# Designing a minibinder against an Imm32 family immunity protein

This site on a bacterial Imm32 family immunity protein mixes acidic, basic and hydrophobic side chains across loops and a short stretch of strand. The chemical problem is to cover the nonpolar groups while compensating the polar ones for the water they lose.

Target sequence: MDKHISIVPYDPTQGIRLLWDDGFIISVQGDHDTVVIQANQAGLLTLARHCLTLAQATVPPGTHLHLDPATDLEDDSIPLILAKIADERSA

The starting minibinder, 87 residues long: MEKLKKEFLEKVKPYYEKYGFTEQQAERLFKLFVKFKEENGNKPSYDEIYDFLKEKLPQYYDSDPSIPAFQLFLAMVDFLYDFVKRN

Predicted structure:
Amino acid sequence: MDKHISIVPYDPTQGIRLLWDDGFIISVQGDHDTVVIQANQAGLLTLARHCLTLAQATVPPGTHLHLDPATDLEDDSIPLILAKIADERSA
Amino acid sequence: MEKLKKEFLEKVKPYYEKYGFTEQQAERLFKLFVKFKEENGNKPSYDEIYDFLKEKLPQYYDSDPSIPAFQLFLAMVDFLYDFVKRN
Repeated sequence: MDKHISIVPYDPTQGIRLLWDDGFIISVQGDHDTVVIQANQAGLLTLARHCLTLAQATVPPGTHLHLDPATDLEDDSIPLILAKIADERSA
Repeated sequence: MEKLKKEFLEKVKPYYEKYGFTEQQAERLFKLFVKFKEENGNKPSYDEIYDFLKEKLPQYYDSDPSIPAFQLFLAMVDFLYDFVKRN
């Protein structure tokens, strides 16, 4: 079965607009060597949607999203940043 | 506490559709506001509350200066300031 994921088209006058699936649960844990992202189905769909939102061709390199325990992640999480970089390799 | 929570949720409701801010996220933010007031009382200045939320809500502060996202940030600063000043 195909999944259809809606995203808000990027508008530089509005900035990044995020859509969150109802009932999302996302936890981010990290240690020295490993980051573990744990999520329910809605949380996984939400993360996928955020990745697609950043991947739009009109989104400039350097754009990033913050997911924080204050609103988005389970209380014991570390903050998570998703960032778009340029296609160019560093010199 | 339930009355204050309901009041908070009603004040942030206009942001749900405009910015994609959900009731689930608003409930988490309310918990943060209650904890902040319990730890700090009514002493924090407007600027101290601004700086606190800048740290906790970087998505809405650190975005480009689009009207929708930054207006949500400013509304939350104003709300927390009023919230801590209430008895």

Every structure and outcome here is computed, and none is measured. Mutations are always in the binder, and target residues are identified as such.

## Round 1: K18->E/G20->N/Q24->M

K18, in helix 1, hydrogen bonds through its backbone to target R17, and loop residue G20 grazes target L18 and W20. Q24, in helix 2, lies against target G23 and F24 and bonds to their backbone.

Relative to the starting design, the predicted interaction is neither stronger nor weaker, so the mutations are dropped. N20 bonds to the backbone of target L18 and contacts L18 and L19, while M24 still touches target F24 but loses the hydrogen bonds. Gain and loss may cancel. E18 keeps the backbone bond.

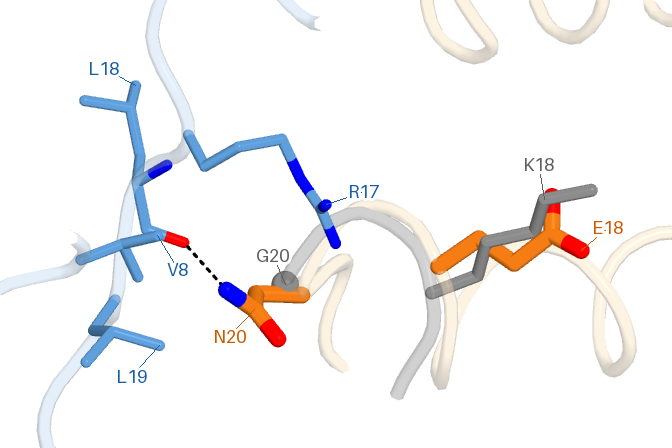
G20->N and K18->E near target R17, L18 and L19, with old side chains gray, new ones orange and target residues blue. Throughout, dashed lines are the polar contacts of just the one model drawn; the text follows the consensus of the predictions, so the two can differ.

## Round 2: R28->H/Q59->E/I67->T

R28, in helix 2, rests on target T71, bonds to the backbone of target D72 and L73, and forms a salt bridge with target E74. Loop residue Q59 contacts target H66 and bonds to its backbone. I67, in helix 4, has no stable partner.

Predicted affinity falls sharply, and the variant cannot be placed reliably on the target. Removing a positive charge and adding a negative one near an acidic loop is a plausible cause.

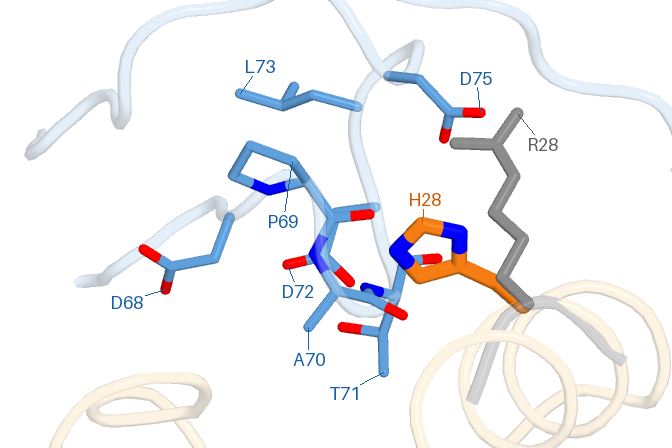
R28->H, overlaid on the earlier design's pose, beside target T71, D72, L73 and D75.

## Round 3: R28->V/P58->A/Q59->S

R28 and Q59, which engage the target's acidic loop and H66 respectively, change along with P58, a loop residue lying against target H66 and D68.

The computed effect on binding is strongly detrimental, and no dependable pose emerges. The smaller side chains probably cannot reach the former partners, though their separate effects are unknown.

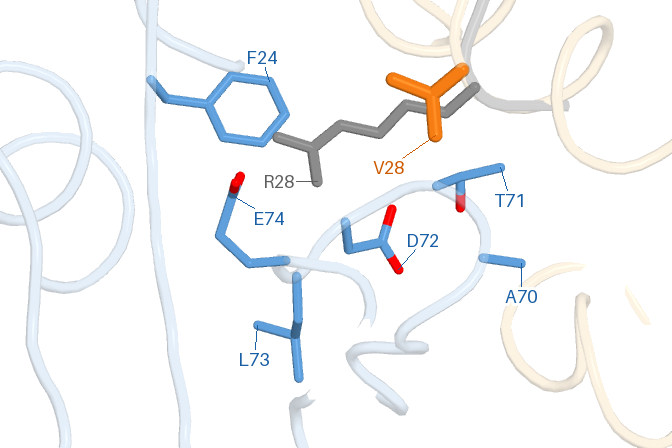
R28->V with target T71, D72, L73 and E74.

## Round 4: Q59->R

Q59, which touches target H66 and bonds to its backbone, now changes alone.

The variant looks like a better binder in the prediction and becomes the best design so far. R59 keeps both interactions, adds a salt bridge to target D72 and bonds through its own backbone to target D68. Pairing a long cationic side chain with the acidic loop apparently outweighs losing binder F21's contact with target T71 and binder D62's bond to target H66.

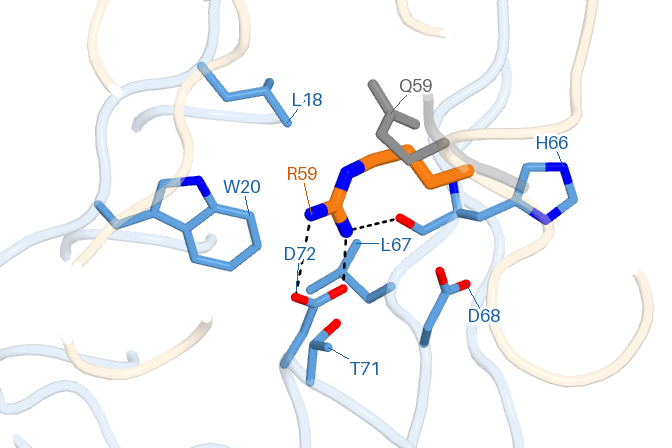
Q59->R among target L18, W20, H66, D68 and D72.

## Round 5: K31->R

K31 sits in helix 2 and makes no consistent contact with the target.

The mutation is predicted to weaken binding and is discarded. R31 finds no steady partner either, so the contacts do not explain the result.

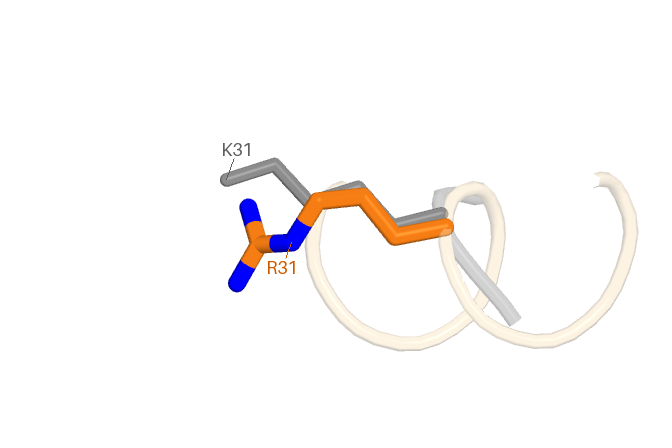
K31->R, with no target residue near enough to draw.

## Round 6: R28->K/L29->F/R59->K

R28 now bonds to the backbone of target P69 and L73 and pairs with target D75. Both it and its helix neighbor L29 lean on target T71, while R59 engages target H66, D68 and D72.

Relative to the best design so far, the modelled interaction is much weaker, with no trustworthy pose. Both charges survive, so arginine's flat, multiply bonding guanidinium group may matter, but the bulkier F29 could also be responsible.

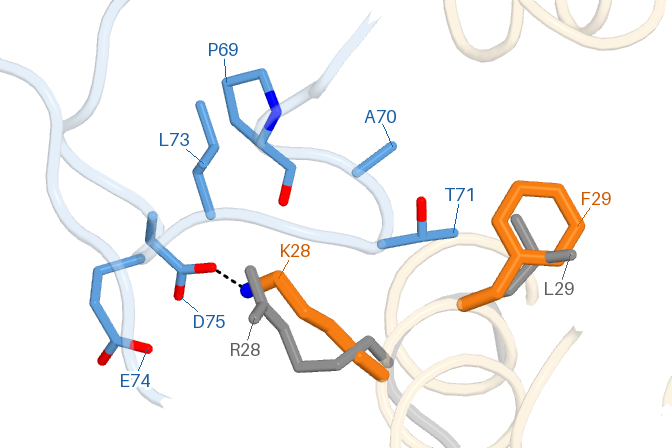
R28->K and L29->F facing target P69, T71, L73 and D75.

## Round 7: R28->V/L57->M/S66->M

R28 holds the target's acidic loop. In the binder's loop, L57 skims target D68, A70 and T71, and S66 brushes target G15.

Expected affinity drops steeply. V28 touches target A70 and T71 without polar bonds, neither methionine settles on the target, and binder P58 leaves target H66. Despite new contacts elsewhere, nonpolar packing seems a poor substitute for the arginine's bonds.

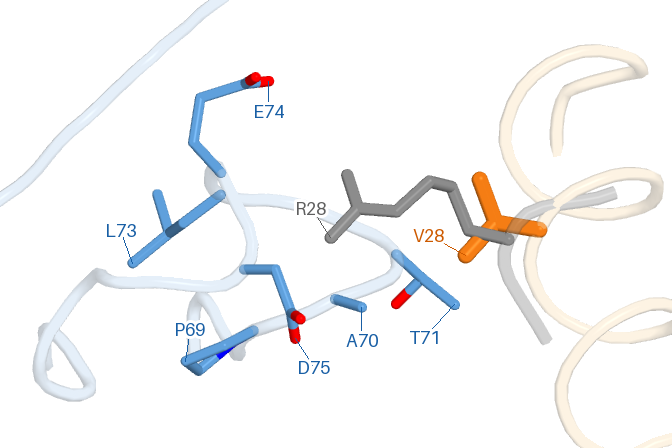
R28->V beside target A70, T71 and D75.

## Round 8: Q24->K/P65->Q/A75->V

Q24 contacts target F24 and bonds to its backbone. Neither P65, in a loop, nor A75, in helix 4, has a steady target partner.

The predicted effect on binding is favorable, and all three mutations carry forward. Q65 forms a backbone-to-backbone hydrogen bond with target I16 and lies against target T63. K24 retains its hydrogen bond, and V75 stays out of contact. Elsewhere, binder Y19 gains packing and backbone pairing with target L18.

Replacing proline frees a backbone NH, which may enable the pairing at position 65, although this round isolates no single mutation.

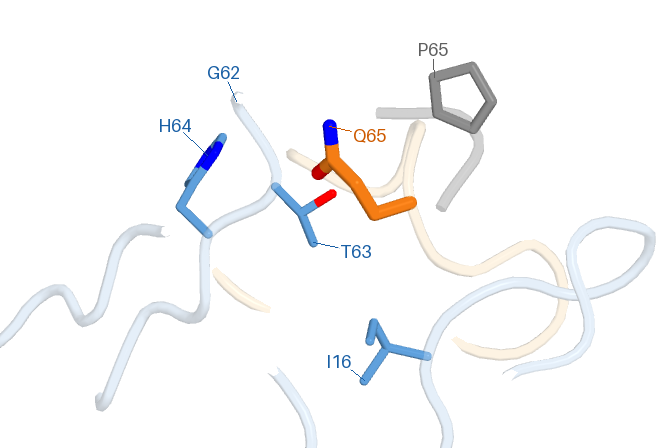
P65->Q with target I16, T63 and H64.

## Round 9: L4->E/F21->T/L29->I

L4, in helix 1, has no lasting target contact. Loop residue F21 only grazes target W20, and L29 rests on target T71.

This variant looks, by computation, like a better binder and becomes the best design so far. E4 and T21 make no steady contact, and I29 scarcely reaches target T71. However, binder L57 now settles on target T71 and binder I67 on target Q14, suggesting an indirect benefit from how the binder sits.

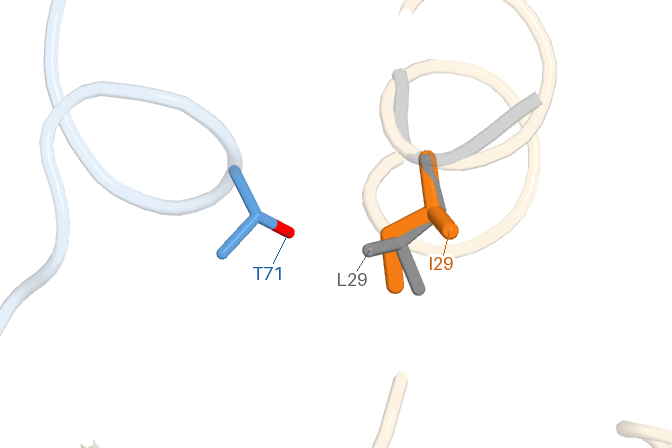
L29->I next to target T71.

## Round 10: Y19->Q

Y19, in helix 1, lies against target L18 and pairs backbones with it.

The mutation greatly weakens predicted binding. Q19 merely brushes target R17, and binder L57, R59 and Q65 also lose interactions. Glutamine has the same backbone groups, so the aromatic ring probably holds this segment in position to pair.

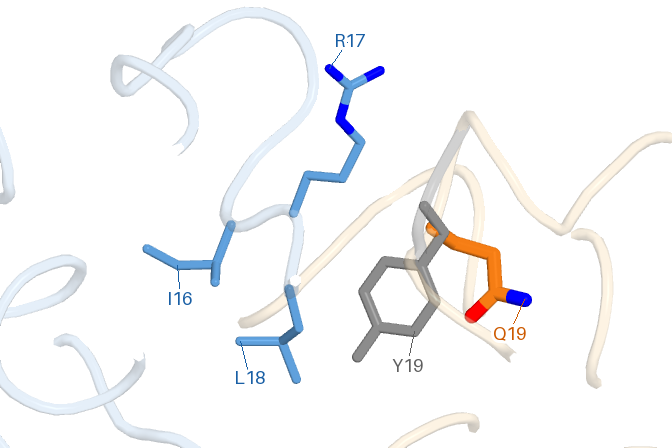
Y19->Q near target I16, R17 and L18.

## Round 11: R28->A/L32->R/R59->K

R28 bonds to the backbone of target P69, A70, T71 and L73 and pairs with target D75. L32, also in helix 2, grazes target A70. R59 lies among target L18, W20, L65 and H66 while pairing with target D72.

These mutations make the predicted interaction weaker than that of the best design so far. A28 keeps only the contact with target T71, and R32 hardly reaches the target. K59 preserves the polar bonds but leaves target L18 and L65. The loss is milder than in earlier rounds that replace R28, perhaps because R32 restores positive charge nearby.

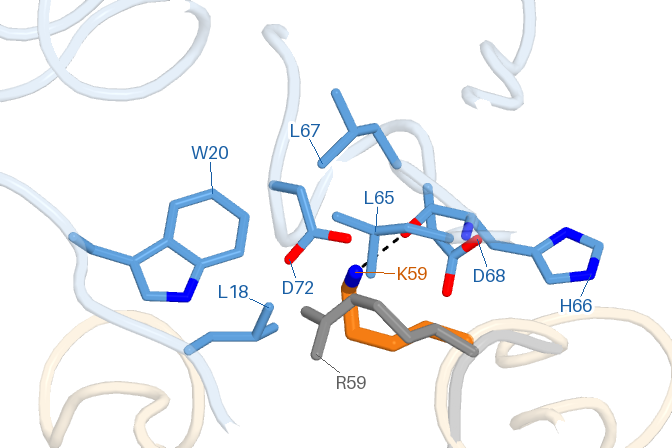
R59->K among target L18, W20, L65, H66 and D72.

## Round 12: R28->L/L57->D/D62->N

R28 binds the target's acidic loop, where binder L57 also touches target T71. Loop residue D62 hydrogen bonds to target H64 and contacts target H66.

Computed affinity falls far below that of the best design so far, and the pose is uncertain. Leucine cannot make arginine's side-chain bonds, and the acidic loop may repel binder D57.

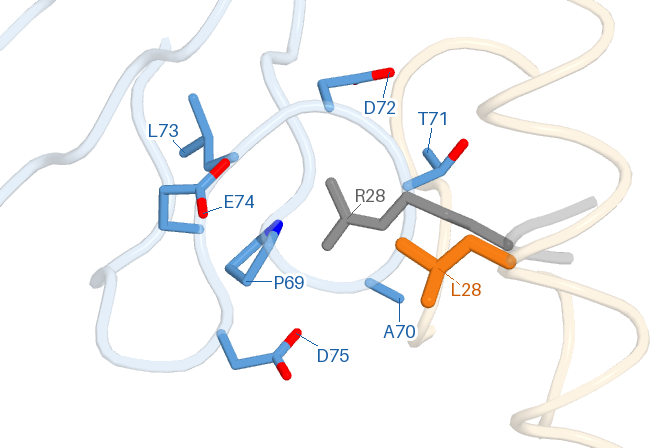
R28->L, superimposed on the earlier design's pose, with target P69, T71 and D75.

## Round 13: E17->Q

E17, in helix 1, hydrogen bonds through its backbone to target R17.

The modelled effect on binding is detrimental. Q17 keeps that bond, but binder L57 and I67 lose their packing against the target. The negative charge may offer a longer-range attraction to target R17 that the neutral amide lacks.

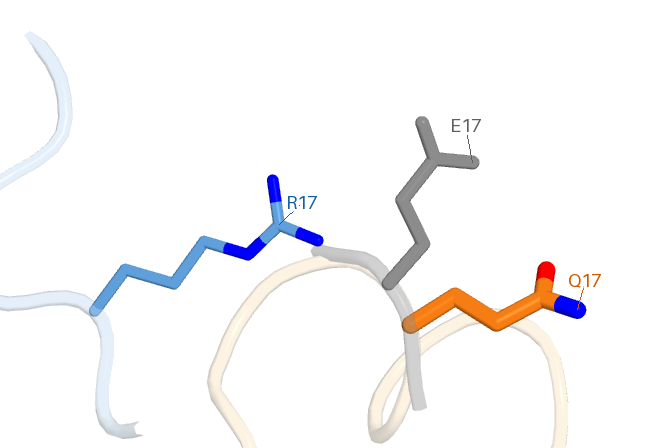
E17->Q beside target R17.

## Round 14: Q25->Y/R28->L/D62->S

Q25, in helix 2, lies against target W20 and F24 and bonds to target D72. R28 engages the acidic loop, and D62 meets target H64 and H66.

The variant is predicted to be a far worse binder, with no reliable placement. Tyrosine may crowd the space that glutamine fits, while the other mutations probably remove polar bonds.

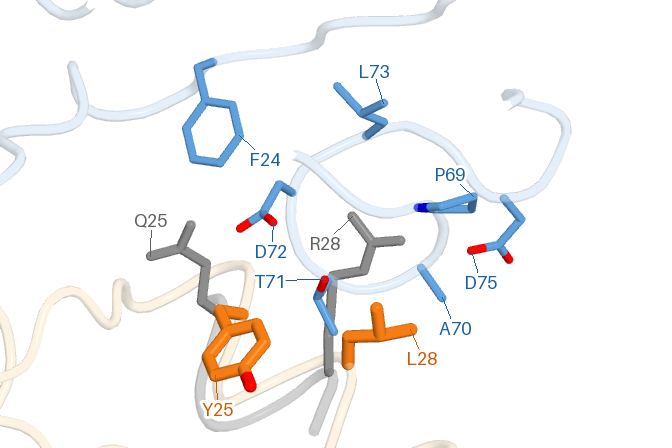
R28->L and Q25->Y with target F24, T71, D72 and D75.

## Round 15: P58->M/D62->R/Q65->D

All three positions share a binder loop. P58 touches target H66 and D68, D62 bonds to target H64, and Q65 pairs with target I16 while contacting target T63 and H64.

The mutations severely weaken modelled binding. M58 and R62 still touch target H66, but R62 lacks the bond to target H64, and D65 makes only glancing contacts. Binder Y19, K24 and L57 also lose interactions, suggesting that the disruption spreads beyond this loop.

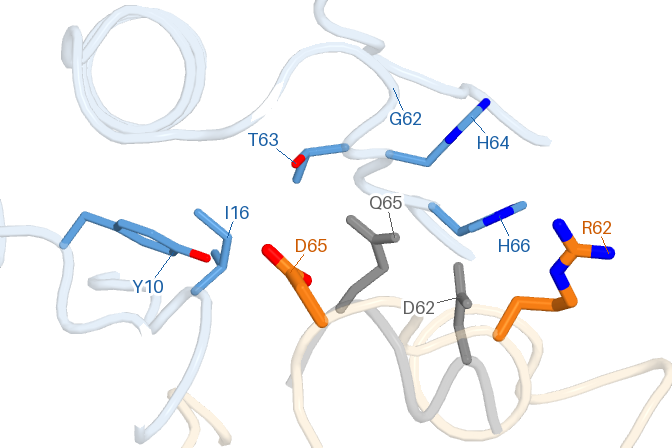
Q65->D and D62->R near target I16, T63, H64 and H66.

## Round 16: T22->Y/P58->S/P68->K

Loop residue T22 rests on target W20, and P58 on target H66 and D68. P68, in helix 4, skims target Q14.

The predicted interaction is much weaker than that of the best design so far. Y22 loses steady contact, S58 trades packing for hydrogen bonds to target D68, and K68 remains marginal. Binder E17 and K24 gain salt bridges to target R17 and E74, respectively, but binder E17 and Y19 lose their backbone bonds. The new charge pairs apparently cannot make up for the lost fit.

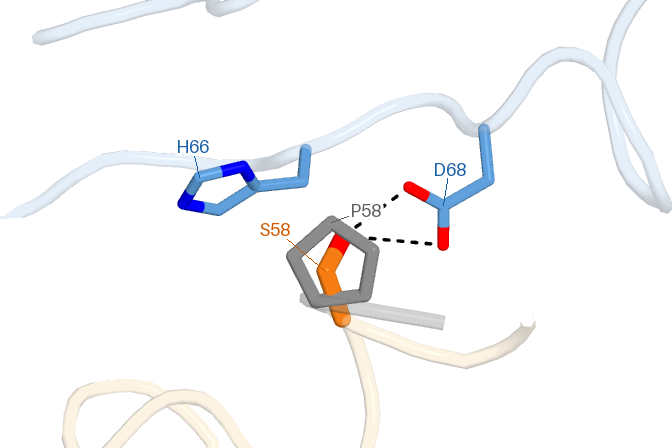
P58->S with target H66 and D68.

## The resulting design

The best design overall comes from round 9 and carries L4->E/F21->T/Q24->K/L29->I/Q59->R/P65->Q/A75->V. It is predicted to bind far better than the start, with a confidently modelled interface.

Final sequence: MEKEKKEFLEKVKPYYEKYGTTEKQAERIFKLFVKFKEENGNKPSYDEIYDFLKEKLPRYYDSDQSIPAFQLFLVMVDFLYDFVKRN

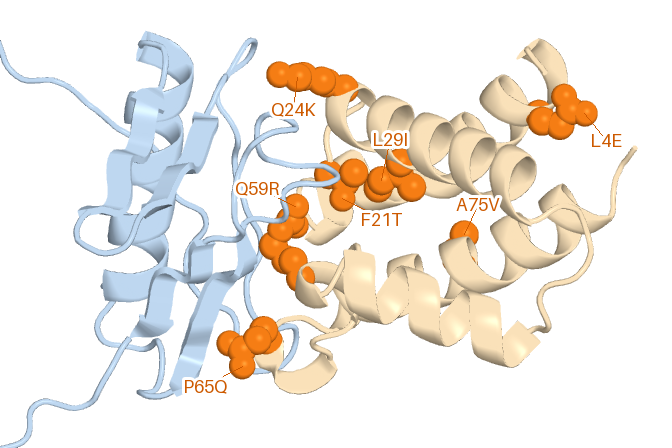
The final complex, with the target pale blue, the binder pale orange and side chains that differ from the start as orange spheres.

## What this target wants from a binder

The predictions favor arginine at binder positions 28 and 59, facing the target's acidic loop. R59 combines packing with a salt bridge to target D72 and is supported by a single mutation. R28 bonds to the loop's backbone and to target D75. Every variant lacking it fares worse, although it is never changed alone.

They also favor backbone pairing with target Q14, I16 and L18, supplied by binder I67, Q65 and Y19. Single mutations support aromatic tyrosine at 19 and acidic glutamate at 17 over glutamine. Evidence from combined mutations points to glutamine at 25 and 65, compact T22 and P58 for packing, and D62 as a hydrogen-bond partner for target H64.

The predictions argue against shortening the two arginines, placing acids near the acidic loop, or adding aromatic bulk at binder positions 22, 25 and 29, though these warnings rest largely on grouped mutations. Even residues without steady target contacts need care, since the conservative K31->R lowers predicted affinity.